The target was a putative DNA-binding transcriptional regulator from Gammaproteobacteria. The starting binder, a 66-residue minibinder with two helices, lay against a site made of strands and loops, where hydrophobic and aromatic side chains sat among acidic ones.

Target sequence: MQKELKVSENLKRFRKEKGWSLDKTALMTGVSKAMLGQIERGESSPTVAKLWQIATGLEVSFSSLISEHTDSDLVSLFRDANTLRDESLNEGFSVSVVFPFEPSLGFEVYELGLAEHYQHLSEPHNLGVMEHILCISGQMAVLFDGRWHELTQGQAVRFNAAQPHGYKNIGSEKAVFHDIIHYPEKWQRS

Starting binder: SPESRRRREEREALRRAVKALYRKLSEMERELEAELAASGSEAVKEELGQVREMMRQLTGLLARLI

All structures and binding effects here were computed rather than measured, and may be mistaken.

On the binder's first helix, Arg15 and Arg23 formed salt bridges with the target's Glu108 and Glu102, respectively. On its second, Thr59 and Ala63 rested against target Val95. Each mutant was made by swapping binder residues in the template, meaning the best design so far.

## Mutant 1: p.Ile66Gln

With p.Ile66Gln at its C-terminus, the binder was predicted to bind far more weakly. Isoleucine had nestled against target Tyr110, Leu112 and Tyr167, while its backbone hydrogen-bonded to Ser122 and His125. The mutant could not be placed reliably, but a polar amide probably suited that greasy patch poorly. The template kept isoleucine.

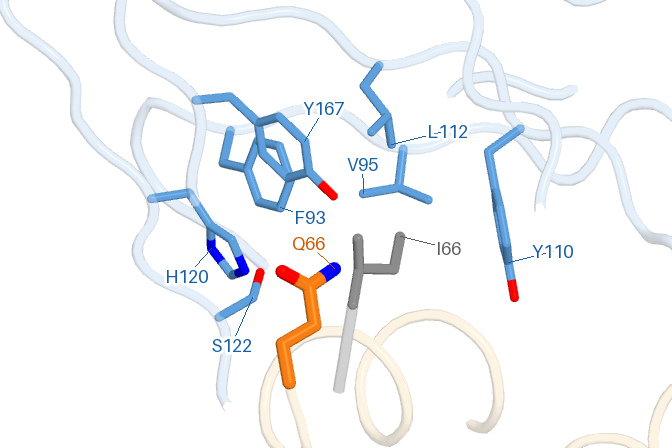
The p.Ile66Gln mutant laid onto the earlier pose, with the old side chain gray, the new one orange and target residues, including Tyr110, Leu112 and Tyr167, blue. Throughout, dashed lines are the polar contacts of just the one model drawn; only those that persist from model to model count as bonds in the text.

## Mutant 2: p.Glu12Lys

The first-helix charge reversal p.Glu12Lys weakened predicted binding and was dropped. Glutamate had leaned on target Asn126, and no trustworthy pose emerged for lysine. Extra positive charge may have been unwelcome in this arginine-rich stretch of the binder, though the old contact alone did not explain the loss.

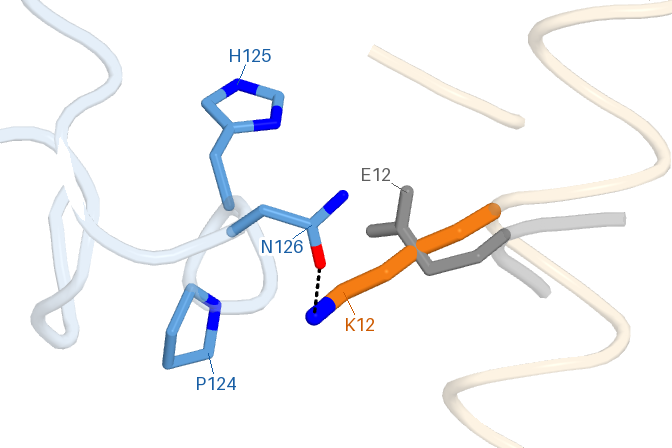
The p.Glu12Lys swap beside target Pro124, His125 and Asn126.

## Mutant 3: p.Thr59Trp

A mutant carrying p.Thr59Trp in the second helix was predicted to bind much more weakly. The small threonine had sat directly against target Val95, so there may have been no room for tryptophan's double ring. Without a dependable pose, crowding remained an inference. Threonine stayed.

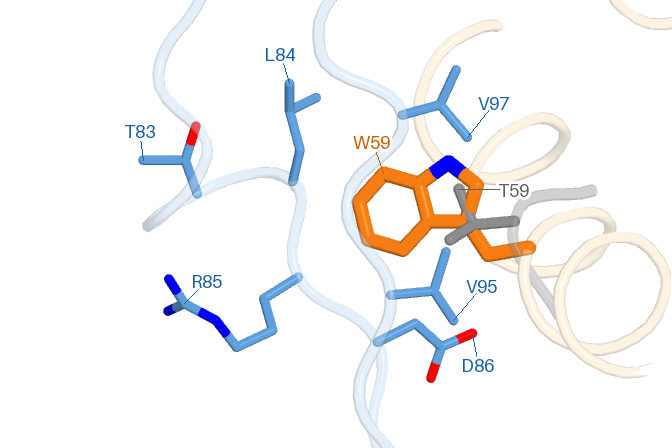
The p.Thr59Trp swap near target Arg85, Asp86, Val95 and Val97.

## Mutant 4: p.Arg23Asn

Predicted binding fell with p.Arg23Asn, and the swap was discarded. From the first helix, arginine had reached a target loop, pairing with Glu102, hydrogen-bonding to the Phe101 backbone and lying against Pro103. The mutant's placement was uncertain, but a short, neutral asparagine would plausibly lack both the reach and the charge for that job.

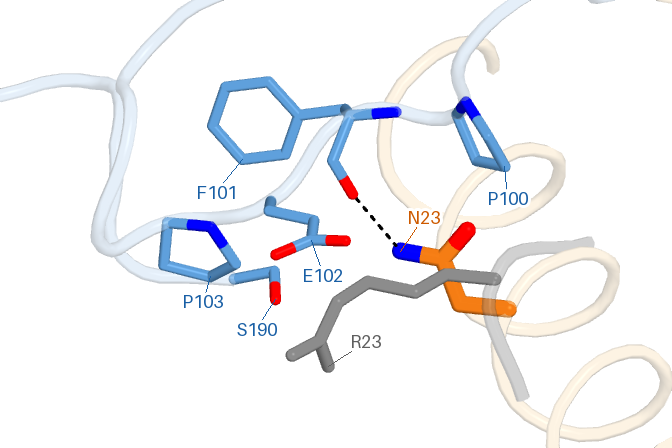
The p.Arg23Asn swap by target Phe101, Glu102 and Pro103.

## Mutant 5: p.Arg8Tyr, p.Glu12Ser, p.Arg23Gln and p.Ile66Leu

Together, p.Arg8Tyr, p.Glu12Ser, p.Arg23Gln and p.Ile66Leu gave a design predicted to bind more weakly. In the template, Arg8 had grazed target Asn126 and Glu12 had rested on it, while Arg23 held the target's Glu102 loop and Ile66 occupied its hydrophobic patch. With no reliable new pose and four simultaneous changes, no single swap could be blamed. None was kept.

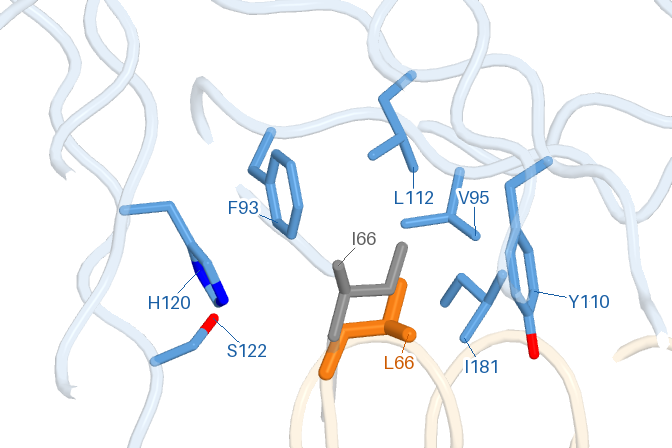
The p.Ile66Leu swap among target Phe93, Val95, Tyr110 and Leu112.

## Mutant 6: p.Gln57Glu

The second-helix swap p.Gln57Glu left predicted binding about the same. Glutamine had only brushed target Leu89, and glutamate found no lasting partner, so there was apparently little to lose or gain here in this template. The swap was not adopted.

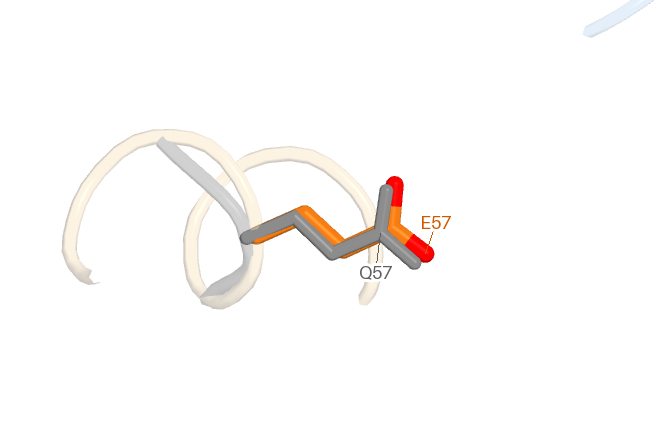
The p.Gln57Glu swap, with the old binder laid onto the new pose and no target residue close enough to draw.

## Mutant 7: p.Arg23Met

With p.Arg23Met, the binder was predicted to bind more weakly, so arginine remained. Methionine is long and flexible, but cannot reproduce arginine's salt bridge to target Glu102 or its hydrogen bond to the Phe101 backbone. Although this mutant had no convincing pose, it suggested, alongside asparagine, that arginine's charged tip mattered.

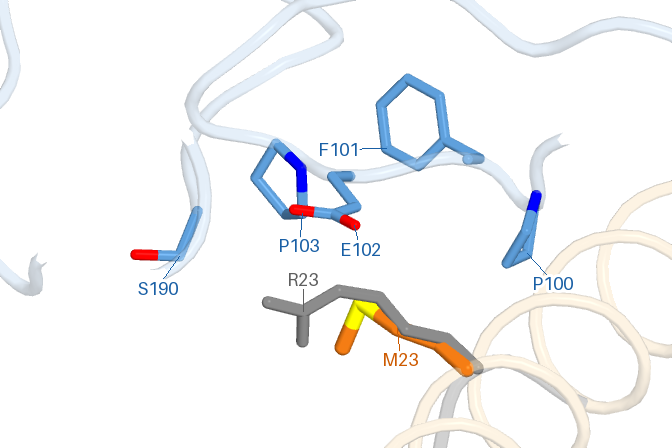
The p.Arg23Met swap next to target Pro100, Phe101, Glu102 and Pro103.

## Mutant 8: p.Lys24Ile

The p.Lys24Ile mutant was predicted to bind more tightly and became the template. Lysine, on the first helix, had made no stable contact. Isoleucine met the target's own Ile66, in a helix outside the starting site. Burying these hydrophobic side chains together probably supplied the gain, even though binder Leu62 lost touch with target Tyr110.

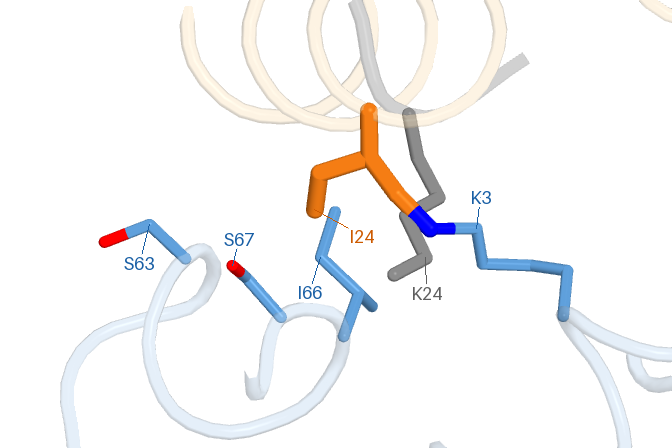
The p.Lys24Ile swap with target Lys3, Ser63, Ile66 and Ser67.

## Mutant 9: p.Glu47Asp

Shortening a second-helix side chain with p.Glu47Asp made no real difference to predicted binding. Neither acid held on to the target, which fit the result. Elsewhere, binder Arg11 gained a hydrogen bond to the backbone of target Pro124, without evident benefit. The template was unchanged.

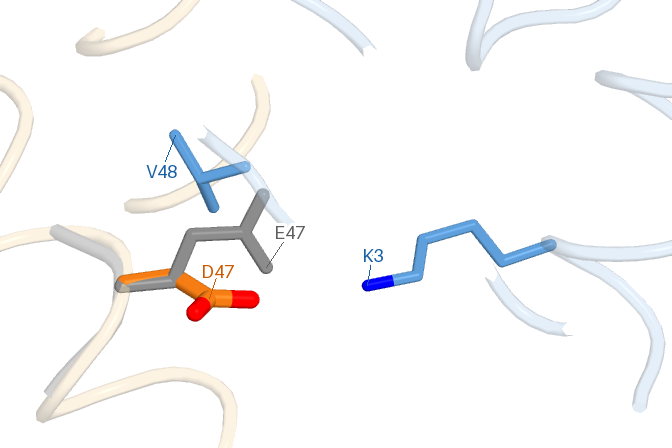
The p.Glu47Asp swap near target Lys3 and Val48, with the old binder laid onto the new pose.

## Mutant 10: p.Ala63Leu

Near the end of the second helix, p.Ala63Leu weakened predicted binding and was set aside. Alanine had touched target Val95, and leucine reached Asn90 and Phe93 as well. Binder Arg11 gained a bond to the target's Pro124 backbone, but binder Lys19 lost a salt bridge with target Glu108. The larger side chain may have shifted the binder's seating, costing more than its extra contacts returned.

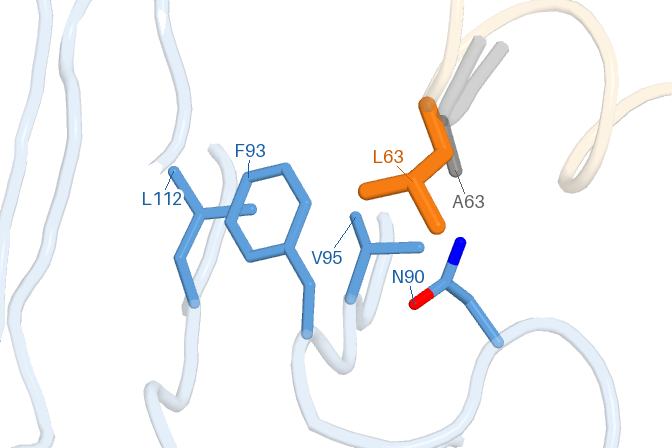
The p.Ala63Leu swap against target Asn90, Phe93, Val95 and Leu112.

## Mutant 11: p.Ile66Leu

On its own, p.Ile66Leu gave a binder predicted to bind about as tightly as the template. Leucine kept the contacts with target Val95, Tyr110 and Leu112 and the backbone hydrogen bond to Ser122, trading Tyr167 for Phe93. Binder Arg15 also settled against target Tyr183, and binder Arg23 paired with target Asp73. The patch seemed to accept either branched hydrophobic residue, unlike glutamine. Isoleucine was retained.

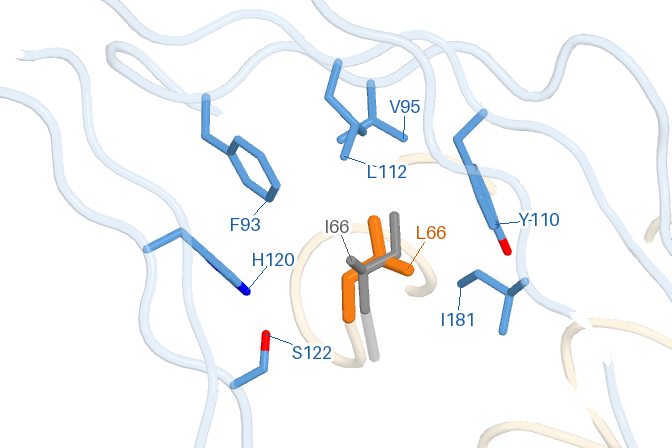
The p.Ile66Leu swap surrounded by target Phe93, Val95, Tyr110, Leu112 and Ser122.

## Mutant 12: p.Leu21Ala

Trimming a first-helix side chain with p.Leu21Ala tightened predicted binding. Leucine had lacked a steady partner, whereas alanine sat against target Phe62. Binder Leu14 and Val18 also came to rest on target Trp52, and binder Arg11 bonded to the target's Pro124 backbone. Removing bulk likely let the first helix lie closer to the target's helical region. This mutant became the template.

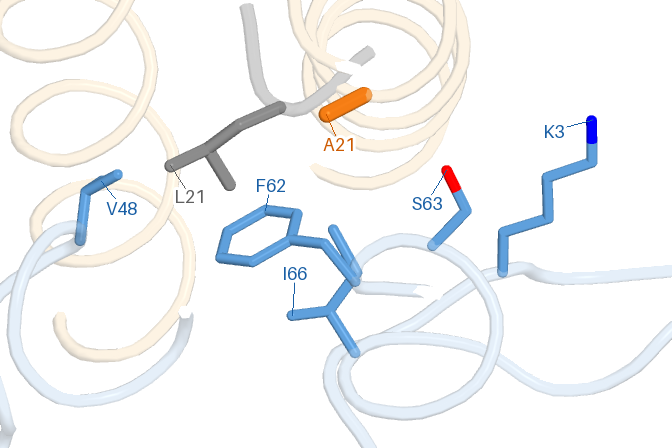
The p.Leu21Ala swap facing target Val48, Phe62, Ser63 and Ile66.

## Mutant 13: p.Arg11Ile

Predicted binding held steady with p.Arg11Ile, which was not carried forward. Isoleucine preserved this first-helix position's contact with target Glu123 but lost the hydrogen bond to the Pro124 backbone. Binder Arg15 picked up bonds to the backbones of both residues, perhaps compensating. Binder Glu27 and Met54 also parted from target Lys3 and Ile66, respectively.

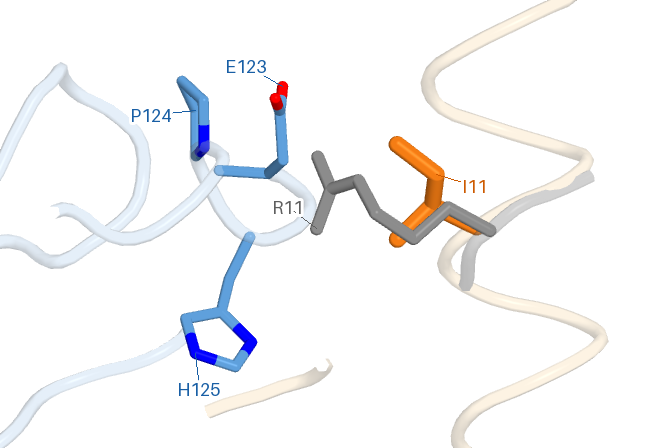
The p.Arg11Ile swap alongside target Glu123, Pro124 and His125.

## Mutant 14: p.Arg30Lys

The first-helix swap p.Arg30Lys produced a binder predicted to bind more weakly. Arginine had lain against target Leu77, while lysine only skimmed Val75 and Leu77, and the salt bridge from binder Glu27 to target Lys3 disappeared. Since the charge was conserved, arginine's longer reach and broad, flat end may have been what counted. The template kept it.

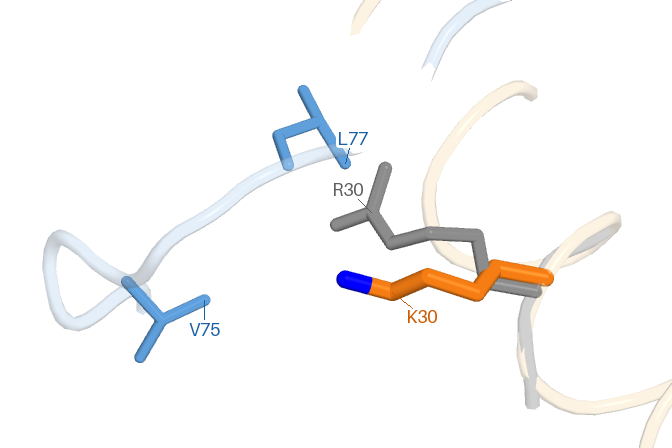
The p.Arg30Lys swap beside target Val75 and Leu77.

## Mutant 15: p.Lys19Gln

With p.Lys19Gln in the first helix, the design was predicted to bind more tightly. Lysine had touched target Phe101, Glu108 and Tyr183, hydrogen-bonding to the last. Glutamine stayed against Phe101 and hydrogen-bonded to Glu108, Tyr183 and Trp187. An amide can both donate and accept hydrogen bonds, which may have suited these mixed partners.

Binder Glu12 and Arg15 also met target Trp187, and binder Arg16 bonded to target Ser190, while binder Arg11 and Glu27 lost their links to target Pro124 and Lys3. The swap joined the template.

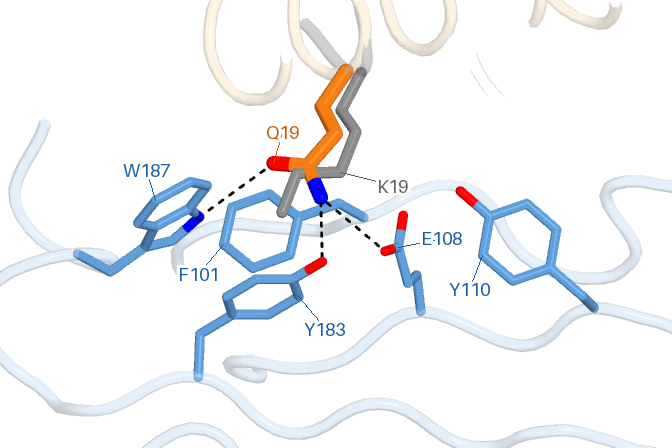
The p.Lys19Gln swap among target Phe101, Glu108, Tyr183 and Trp187.

## Mutant 16: p.Ala20Asp, p.Ser26Asp, p.Glu27Arg and p.Met28Ile

Four first-helix swaps, p.Ala20Asp, p.Ser26Asp, p.Glu27Arg and p.Met28Ile, together tightened predicted binding, and all entered the template. Binder Asp20, like alanine before it, hardly reached target Ser63. Asp26 formed a salt bridge with target Arg79 and pressed on Pro100, both of which serine had merely grazed. Binder Glu27 had bonded to target Ser72 but sat near the like-charged Glu102, whereas arginine bonded to the target backbone at His69 and Asp71. Ile28 kept methionine's contact with target Glu4 but gave up Leu5 and Ser67.

Elsewhere, binder Arg8 bonded to the target's His125 backbone, but binder Arg23 lost its salt bridge to target Glu102, and binder Arg30 came near the target's positive Arg79. Better charge matching at positions 26 and 27 was a plausible source of the gain, though no swap was tested alone.

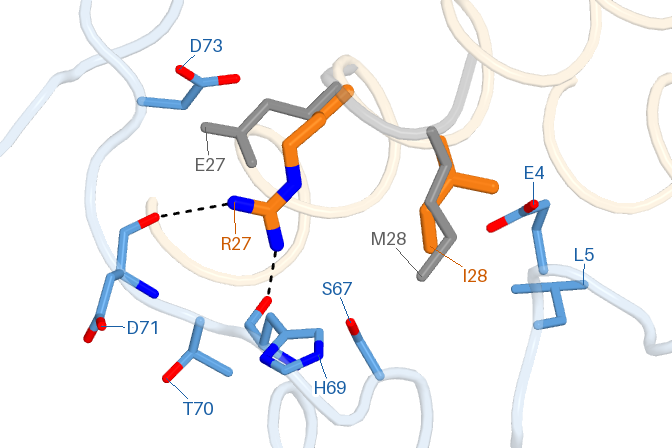
The p.Met28Ile and p.Glu27Arg swaps near target Glu4, Leu5, Ser67, His69 and Asp71.

## Mutant 17: p.Gly60Ala

Adding a methyl group to the second helix with p.Gly60Ala left predicted binding essentially unchanged. Glycine had no persistent contact, and alanine only just reached target Leu89, probably burying too little surface to matter. Binder Arg8 lost its bond to the target's His125 backbone. Glycine stayed.

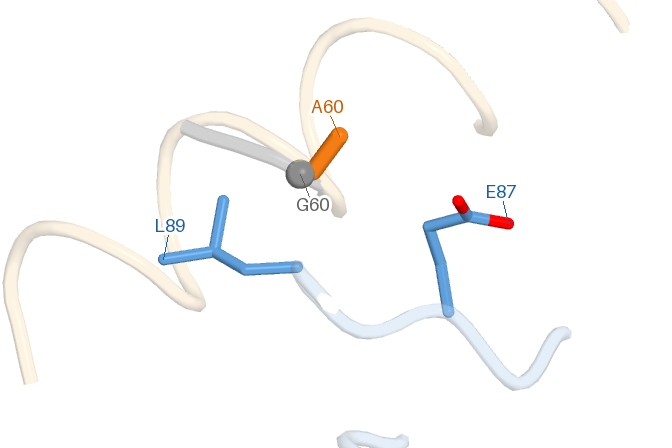
The p.Gly60Ala swap by target Glu87 and Leu89.

## Mutant 18: p.Glu47Asp

Made in the newer template, p.Glu47Asp was again predicted to bind about equally well. By now glutamate lay along target Lys3, Glu4 and Leu5, hydrogen-bonding to the backbone of the latter two. The shorter aspartate only brushed Met1, Gln2 and Leu5. Binder Gln50 exchanged a bond to target Ser45 for contact with Leu5, and binder Arg8 lost its bond to target His125. The contacts did not clearly explain why these losses cost so little. The swap was not kept.

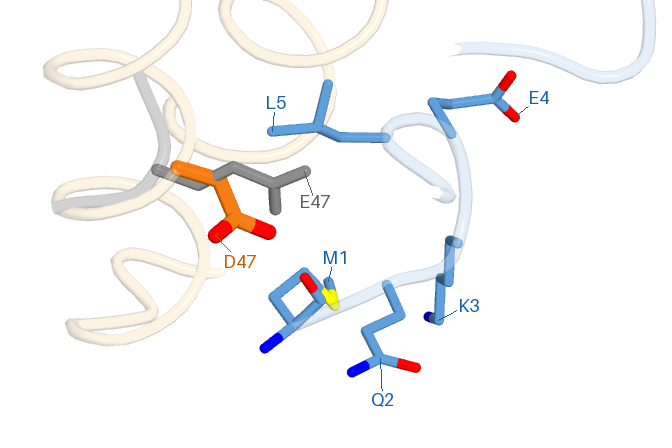
The p.Glu47Asp swap beside target Met1, Gln2, Lys3, Glu4 and Leu5.

## What the predictions favored

The best design was mutant 16, predicted to bind far more tightly than the start. It carried p.Lys19Gln, p.Ala20Asp, p.Leu21Ala, p.Lys24Ile, p.Ser26Asp, p.Glu27Arg and p.Met28Ile.

Final binder: SPESRRRREEREALRRAVQDAYRILDRIERELEAELAASGSEAVKEELGQVREMMRQLTGLLARLI

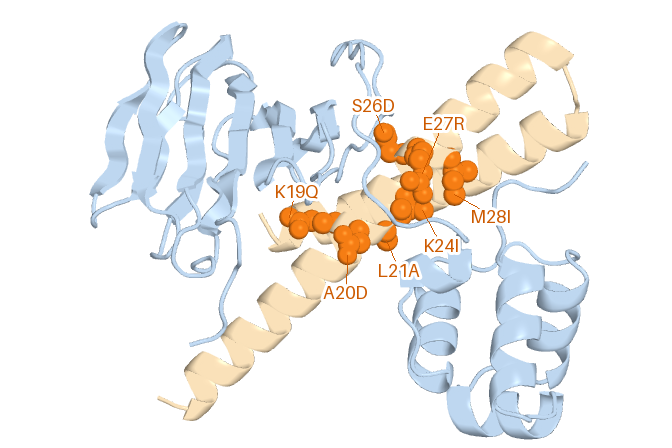
The whole final complex, with the target pale blue, the binder pale orange and side chains that differ from the start as orange spheres.

The predictions favored a binder that held the target's strands and loops while also reaching its helical region. On the strands, that meant a branched hydrophobic residue at binder position 66, either isoleucine or leucine, and small side chains at 59 and 63 over target Val95. On the helices, it meant a small alanine at 21 against target Phe62 and a hydrophobic isoleucine at 24 against target Ile66.

Along the rest of the first helix, they favored glutamine at 19 to hydrogen-bond with target Glu108 and Tyr183, arginine at 23 to reach loop backbones, and arginine at 30 to cover target Leu77. An acid at 26 facing target Arg79 and an arginine at 27 were supported only as part of a group. Binder positions 11, 47, 57 and 60 tolerated the swaps tried.

The changes to avoid, by these predictions, were a polar side chain at binder position 66, bulk at 59 or 63, lysine at 12 or 30, and the loss of arginine at 23.